# Substitutions in a minibinder against an archaeal PadR domain

The target is an archaeal transcription regulator PadR N-terminal domain-containing protein.

Target sequence: MAKKSSEPLAYTRLVNKITKENLWLYILKLLTTRKMYAYEINKEMKAVFGFSTATVTVYVVLYKLQREGLIQLGETRSVLGRPDRKYYEITEAGTAALHDGITFLEDVVKKLT

Starting binder sequence: SKEARIAYLEGRILELSAQEQELDKQMLPILQGLERDLGDGEMKEVKKDPLFAKLKAVAAEADAKVEEANALIAELKAVKAQ

The two are predicted to dock like this:
């Protein structure tokens, strides 16, 4: 992600805590661009943010986000008339939570610089 | 024939879609079980619960069905364009 190999362990722990241990932030950001199914989310997270996780972990986080009302299941869509795709989409509450998370991080950076 | 290939691909896509939907239905009770076991617990504790391994297997199988169906959909579109 940022720097490699010569970096202190404390820095590596910071990167992991901000990325892999807070997937909700990145998942919400991805869902602001379009609705996605779970397999797609992990792929896009790697493409956009440069890190990934086990797909099963994404399912757990999606479930928690749905229970919190930050995301919801989108309308079923099918090219062949099949309601076999389970799309996730961000809610208004999710958009607000994403904004609050970004604002928090901006404030932290401001205080540290 | 072109028509026979189209019918075959459409049938396979429908079968894979149904299989994926069944696997998705299986994930919900596993997720509910994890919630009962751990509440709003941290991911490190979630990963230790035996239900997490079960969820991983089901999710991997469901993802494989989606991936195969997407490949067949692409092939179907190519055949129809001939």
């Amino acid at each position: 992600m940022a720097k490699k190999s010569s970096e202190p362990l404390a820095y590596t722990r910071l990167v992991n805590k901000i990325t892999k241990e807070n997937l909700w932030l990145y998942i919400l950001k991805l869902l602001t661009t379009r609705k996605m199914y779970a397999y797609e989310i992990n792929k896009e997270m790697k493409a956009v943010f440069g890190f990934s996780t086990a797909t099963v972990t994404v399912y757990v986080v999606l479930y928690k986000l749905q229970r919190e009302g930050l995301i919801q299941l989108g309308e079923t869509r099918s090219v062949l008339g099949r309601p076999d795709r389970k799309y996730y989409e961000i809610t208004e509450a999710g958009t607000a939570a994403l904004h609050d998370g970004i604002t928090f991080l901006e404030d932290v950076v401001k205080k540290l610089t | 024939s072109k028509e026979a290939r189209i019918a075959y691909l459409e049938g396979r896509i429908l079968e894979l879609s149904a299989q994926e939907q069944e696997l998705d239905k299986q994930m919900l009770p596993i997720l509910q079980g994890l919630e009962r076991d751990l509440g709003d617990g941290e991911m490190k504790e979630v990963k230790k619960d035996p239900l997490f391994a079960k969820l991983k297997a089901v999710a991997a199988e469901a993802d494989a069905k989606v991936e195969e169906a997407n490949a067949l959909i692409a092939e179907l579109k190519a055949v129809k364009a001939q």

All structures and effects described here come from a structural model, so they are plausible predictions that no experiment has checked.

Mutant 1. Glutamate in place of the binder's Ser17 is predicted to improve binding. The serine, on helix 1, only grazes the target's Arg82 and Asp84. Glutamate reaches further, lying against Arg82 and Arg85 of this basic loop and forming salt bridges with them, so length and charge may both help. This mutant becomes the template, the design on which further substitutions are made.

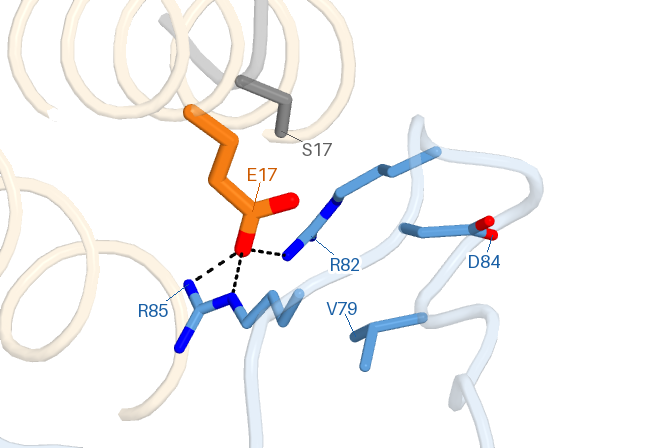
Glutamate (orange) in place of Ser17 (gray), with the target's Val79, Arg82, Asp84 and Arg85 in blue. Dashes in these pictures mark polar contacts in a single prediction; a bond that most other predictions lack is treated as absent in the text.

Mutant 2. Proline in place of Leu28, with aspartate in place of Glu67, is predicted to be strongly deleterious. On helix 3, Asp67 keeps the packing and hydrogen bond to the target's Tyr39, while Pro28 gives up only a glancing contact with its Tyr63. Proline may distort helix 1, which would fit the shifted contacts of the binder's Leu14 and Glu17, but neither substitution is tested alone.

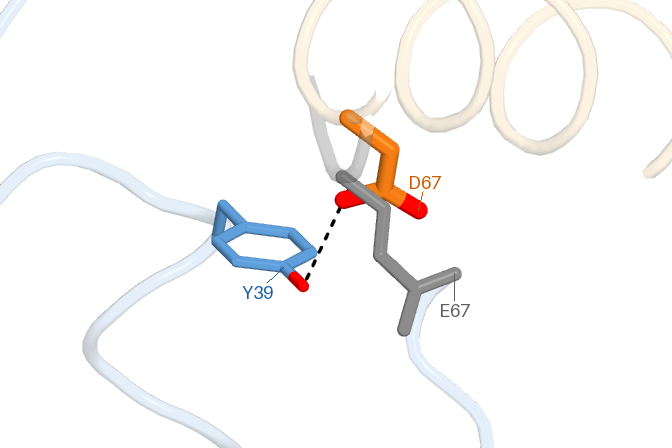
Aspartate in place of Glu67, with the target's Tyr39.

Mutant 3. With phenylalanine in place of Leu55, the binder is much less likely to bind, by the model. The leucine, on helix 3, rests against the target's Val56, and the mutant cannot be placed reliably on the target. Both side chains are hydrophobic, so I suspect that the larger, rigid ring does not fit.

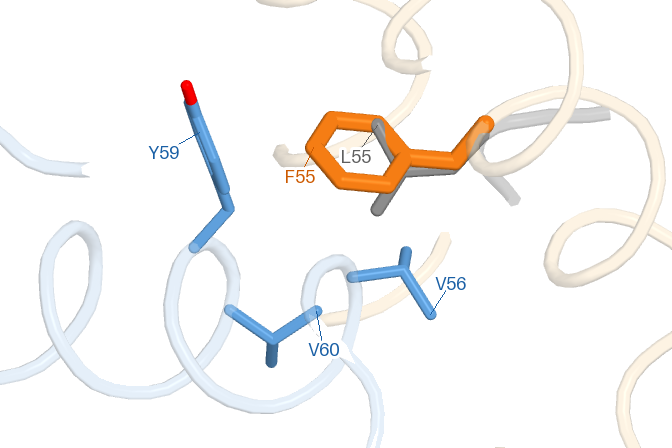
Phenylalanine in place of Leu55, with the target's Val56, Tyr59 and Val60.

Mutant 4. Arginine in place of Glu35 and serine in place of Gly41 are together predicted to impair binding severely. Glu35, on helix 1, packs against and hydrogen-bonds to the target's Tyr63 and pairs with its Arg67. Arginine keeps none of this and brings a positive charge to a basic patch. In the binder's following loop, Ser41 loses the glycine's backbone hydrogen bond to the target's Lys64. Either loss could contribute.

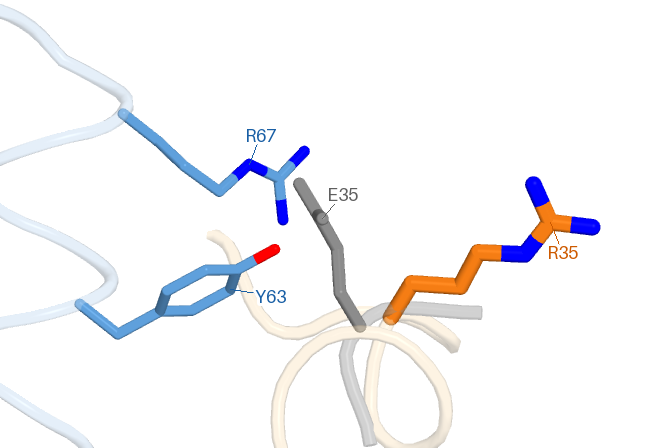
Arginine in place of Glu35, with the target's Tyr63 and Arg67.

Mutant 5. Valine in place of Leu31 is predicted to be highly deleterious. Leucine extends from helix 1 to the target's Val60 and Tyr63, whereas the mutant has no dependable bound position. Valine is shorter and branches close to the backbone, so it probably leaves this hydrophobic contact underfilled.

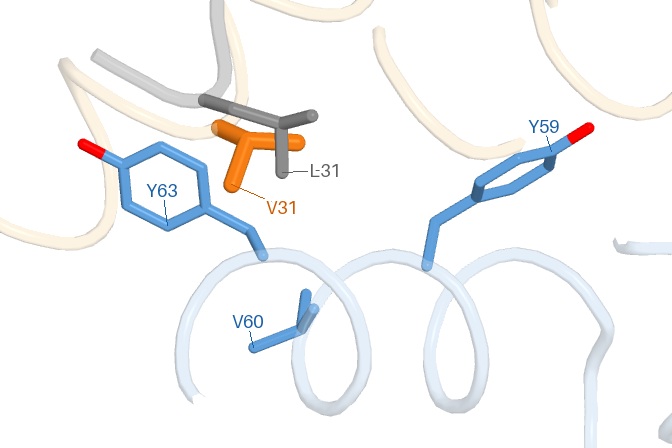
Valine in place of Leu31, with the target's Tyr59, Val60 and Tyr63.

Mutant 6. Threonine in place of Asp24 is predicted to be neutral. In this template the aspartate, on helix 1, only brushes the target's Tyr59 and Lys86, so there seems little to lose, and threonine makes no lasting contact. The binder's Glu17 also lets go of the target's Arg82, at no evident cost. The template keeps Asp24.

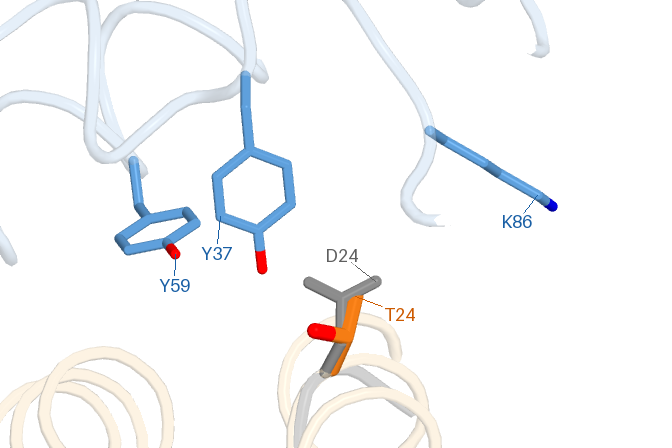
Threonine in place of Asp24, with the target's Tyr37, Tyr59 and Lys86.

Mutant 7. Tyrosine in place of Glu17 leaves predicted binding about the same. The salt bridges go, as does the contact with the target's Arg82, but the ring lies against its Arg85. Since serine does less well than glutamate, reaching Arg85 may matter more here than carrying a charge. Glu17 stays.

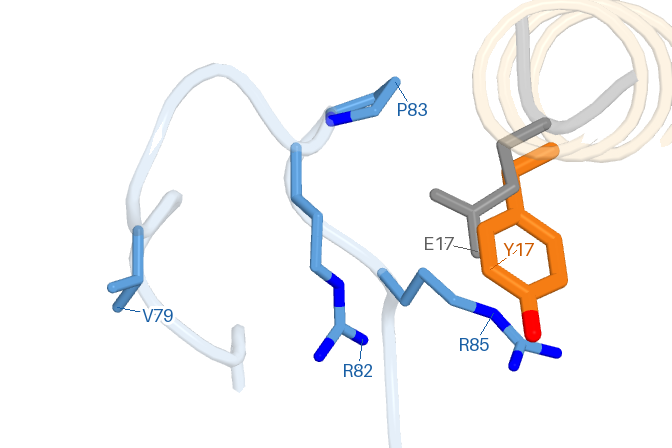
Tyrosine in place of Glu17, with the target's Val79, Arg82, Pro83 and Arg85.

Mutant 8. Tyrosine in place of both Leu31 and Phe52 makes the binder far less likely to bind, by the model. In the template these residues converge on the target's Val60 from helices 1 and 3, with Phe52 also covering the target's Val56. The mutant finds no convincing fit. Extra bulk and hydroxyl groups probably suit this nonpolar patch poorly, though the effects cannot be separated.

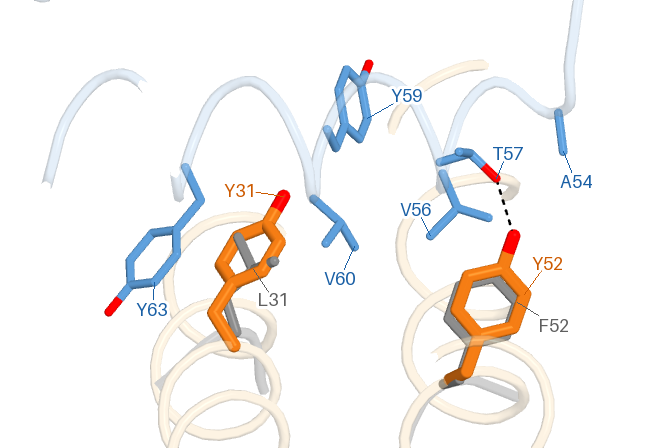
Tyrosine in place of Leu31 and Phe52, with target residues including Val56, Tyr59, Val60 and Tyr63.

Mutant 9. Tyrosine in place of Leu55 is predicted to impair binding greatly. As with phenylalanine, leucine's fit against the target's Val56 gives way to an uncertain complex. The ring does badly with or without a hydroxyl, which points to size or shape as the problem.

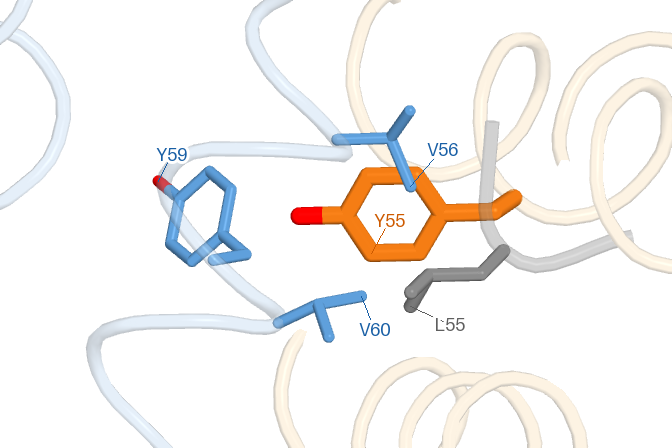
Tyrosine in place of Leu55, with the target's Val56, Tyr59 and Val60.

Mutant 10. Aspartate in place of Gly41, with methionine in place of Asn70, is predicted to be deleterious. Asp41 loses the backbone hydrogen bond to the target's Lys64, which the binder's Gly39 takes over. On helix 3, Met70 drops the asparagine's faint contacts with the target's Tyr37, Tyr39 and Arg85. The binder's Phe52 and Ala59 also come away from the target's Val60 and Val56, respectively, suggesting a wider shift that could stem from either substitution.

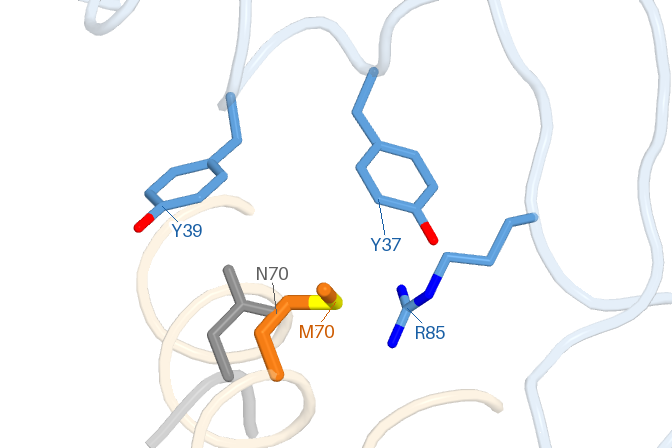
Methionine in place of Asn70, with the target's Tyr37, Tyr39 and Arg85.

Mutant 11. The model predicts impaired binding for serine in place of Glu17 together with alanine in place of Gly41. Ser17 hydrogen-bonds to the target's Arg82 but no longer reaches its Arg85. Ala41 preserves the backbone bond to the target's Lys64, although the binder's Val46, on helix 2, leaves the target's Val60. Undoing the gain of mutant 1 may be explanation enough, so alanine's own effect is uncertain.

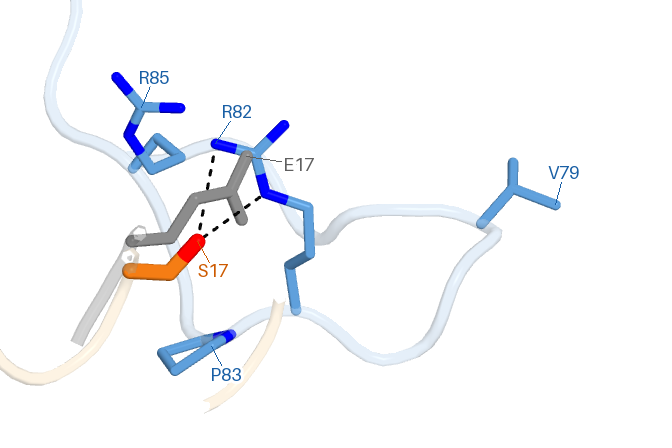
Serine in place of Glu17, with the target's Val79, Arg82, Pro83 and Arg85.

Mutant 12. Isoleucine in place of Val66 is predicted to be beneficial. The valine, on helix 3, sits against the target's Tyr37 and Tyr39, while isoleucine, a carbon larger, lies against Tyr39 and Arg85. The binder's Asn70 gains a hydrogen bond to that same arginine, and its Glu17 stops packing against the target's Arg82. A better-filled site around Arg85 is the likely reason for the gain. This is the new template, carrying Glu17 and Ile66.

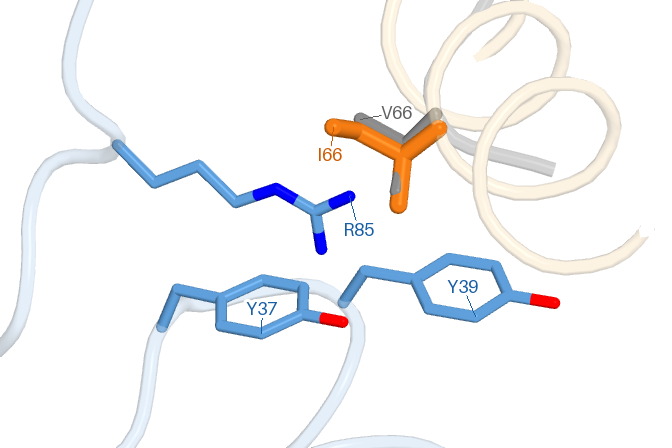
Isoleucine in place of Val66, with the target's Tyr37, Tyr39 and Arg85.

Mutant 13. Aspartate in place of Leu31, with methionine in place of Leu55, is predicted to be severely deleterious. Both leucines that meet the target's Val56, Val60 and Tyr63 patch are gone, and no reliable complex emerges. Burying a carboxylate against Val60 should be costly and could account for the result, leaving it open whether methionine is tolerated.

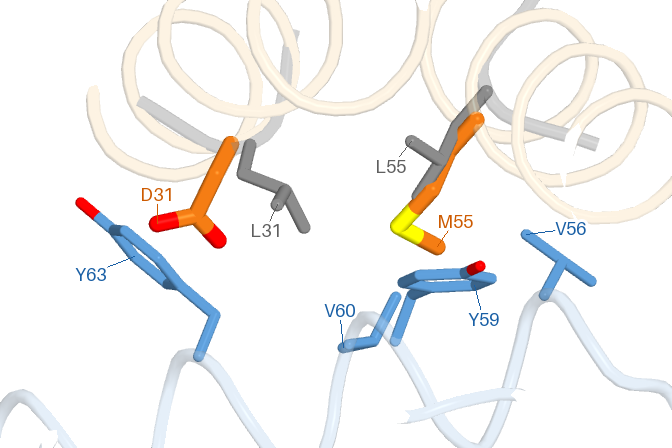
Aspartate in place of Leu31 and methionine in place of Leu55, laid onto the template's pose, with the target's Val56, Tyr59, Val60 and Tyr63.

Mutant 14. With aspartate in place of Glu42, the binder is less likely to bind, by the model. Neither side chain at this loop position keeps contact with the target. Far along the chain, the binder's Asn70 loses a hydrogen bond that it makes to the target's Tyr37 in the template. The local contacts do not explain the result.

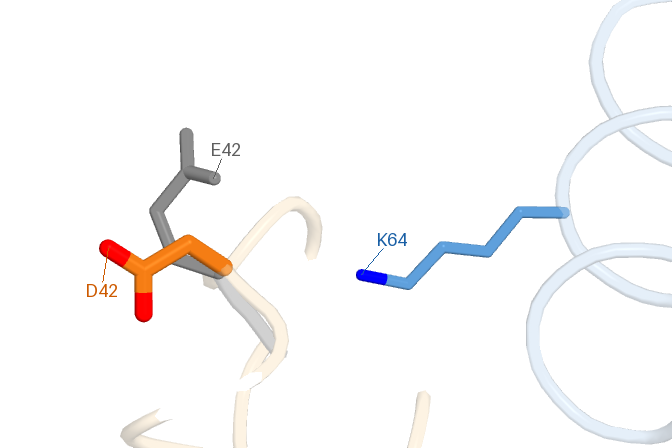
Aspartate in place of Glu42, with the target's Lys64.

Mutant 15. Phenylalanine in place of Leu55, combined with glutamate in place of Asp63, is predicted to impair binding drastically. From helix 3, Asp63 packs against the target's Tyr39 and Thr55 and hydrogen-bonds to its Thr55 and Tyr59. A longer acid might overshoot these partners, but the mutant's placement is too uncertain to tell. Phe55 alone is already very damaging in the model, so we learn little about Glu63.

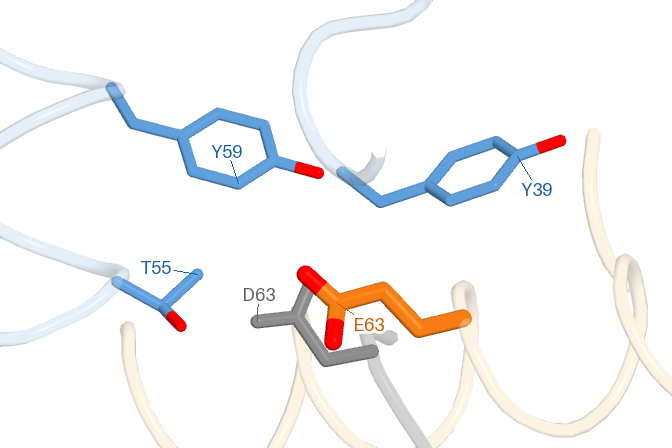
Glutamate in place of Asp63, with the target's Tyr39, Thr55 and Tyr59.

Mutant 16. Glycine in place of Met27 is predicted to be strongly deleterious. Methionine lies against the target's Tyr59, and removing the side chain removes that contact. The binder's Asn70 also loses its hydrogen bond to the target's Tyr37. Glycine probably both uncovers the Tyr59 ring and makes helix 1 less stable.

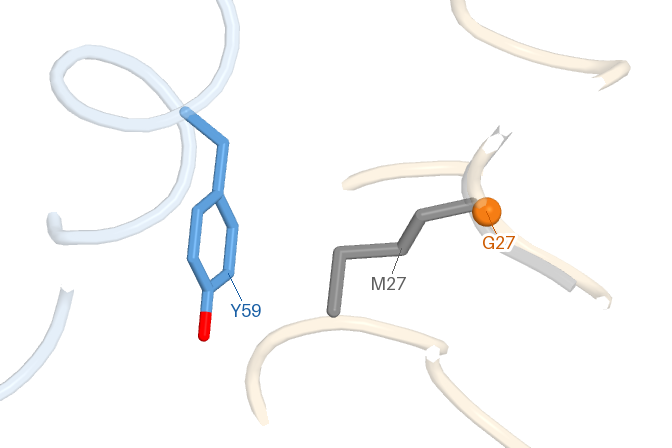
Glycine in place of Met27, with the target's Tyr59.

Mutant 17. Arginine in place of Leu31, along with valine in place of Ile66, makes binding far less likely, by the model. No trustworthy bound position is found. Valine gives back the gain of mutant 12, but earlier templates dock with it, so suspicion falls on the long, charged arginine facing the target's Val60 and Tyr63.

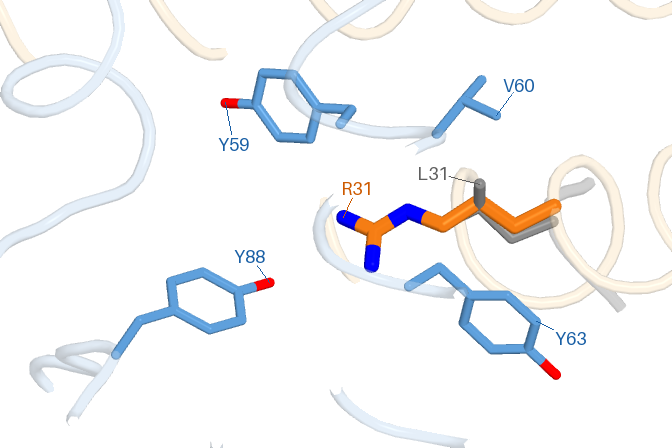
Arginine in place of Leu31, with the target's Tyr59, Val60, Tyr63 and Tyr88.

Mutant 18. Threonine in place of Asn70 is predicted to impair binding. In this template the asparagine hydrogen-bonds to the target's Tyr37 and Arg85. Threonine is polar too, but apparently too short to reach them. A salt bridge that the template now makes between the binder's Asp24 and the target's Lys86 is also lost.

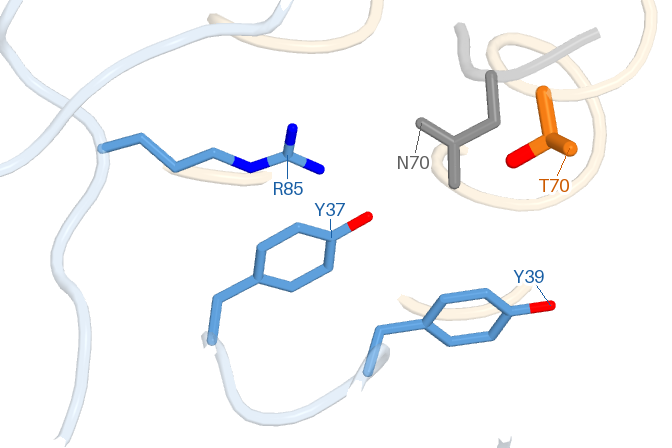
Threonine in place of Asn70, with the target's Tyr37, Tyr39 and Arg85.

Mutant 19. Isoleucine in place of Met27, with histidine in place of Ala62, is predicted to improve binding. Ile27 maintains the packing on the target's Tyr59, and His62 reaches from helix 3 to hydrogen-bond to this tyrosine, which alanine only grazes. The binder's Asp63 gives up its own bond to Tyr59. On helix 1, Glu20 replaces Glu17 as the salt-bridge partner of the target's Arg85, Glu17 hydrogen-bonds to the target's Ser78, and Leu28 settles against its Tyr63. A closer fit around Tyr59 may explain the gain, but neither substitution can be credited alone. Both are kept.

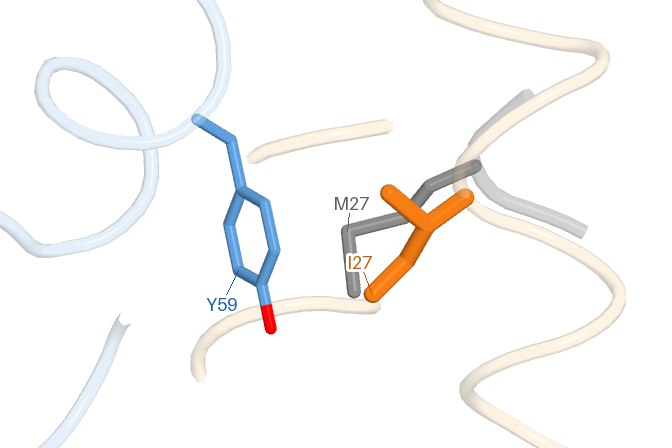
Isoleucine in place of Met27, with the target's Tyr59.

Mutant 19 is the best design overall. It carries Glu17, Ile27, His62 and Ile66, has a confidently modelled interface, and is predicted to be far more likely to bind than the starting design.

Final binder sequence: SKEARIAYLEGRILELEAQEQELDKQILPILQGLERDLGDGEMKEVKKDPLFAKLKAVAAEHDAKIEEANALIAELKAVKAQ

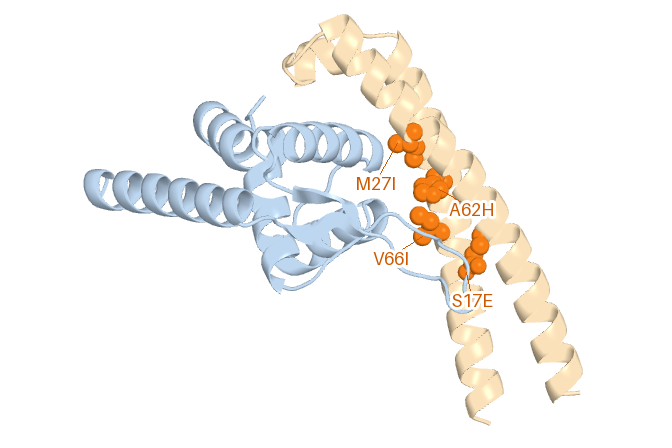
The final complex, with the target in pale blue, the binder in pale orange and the side chains that differ from the start as orange spheres.

The predictions favor, above all, a closely fitted hydrophobic surface over the target's Val56, Tyr59, Val60 and Tyr63. On the binder, that means leucine at 31 and 55 and a substantial nonpolar side chain at 27, supported by Met43, Val46 and Phe52. Histidine at 62, alongside isoleucine at 27, offers the target's Tyr59 a hydrogen bond. At the target's Tyr37, Tyr39 and Arg85, the model prefers isoleucine at binder position 66 and asparagine at 70, with Asp63 and Glu67 supplying polar contacts nearby.

Around this core, the favored design sets acids against the target's basic residues: Glu20 with Arg85, Asp24 with Lys86, Glu35 with Arg67 and Asp40 with Lys64. Not all need be essential, since threonine at 24 is neutral in an earlier template. Binder position 17 does better with a long side chain, glutamate or tyrosine, than with serine.

The predictions argue against aromatic rings at binder position 55, valine at 31, glycine at 27, threonine at 70 and aspartate at 42. Charged or aromatic residues at 31, proline at 28, arginine at 35 and replacements for Gly41 also look best avoided, though that evidence comes only from paired substitutions.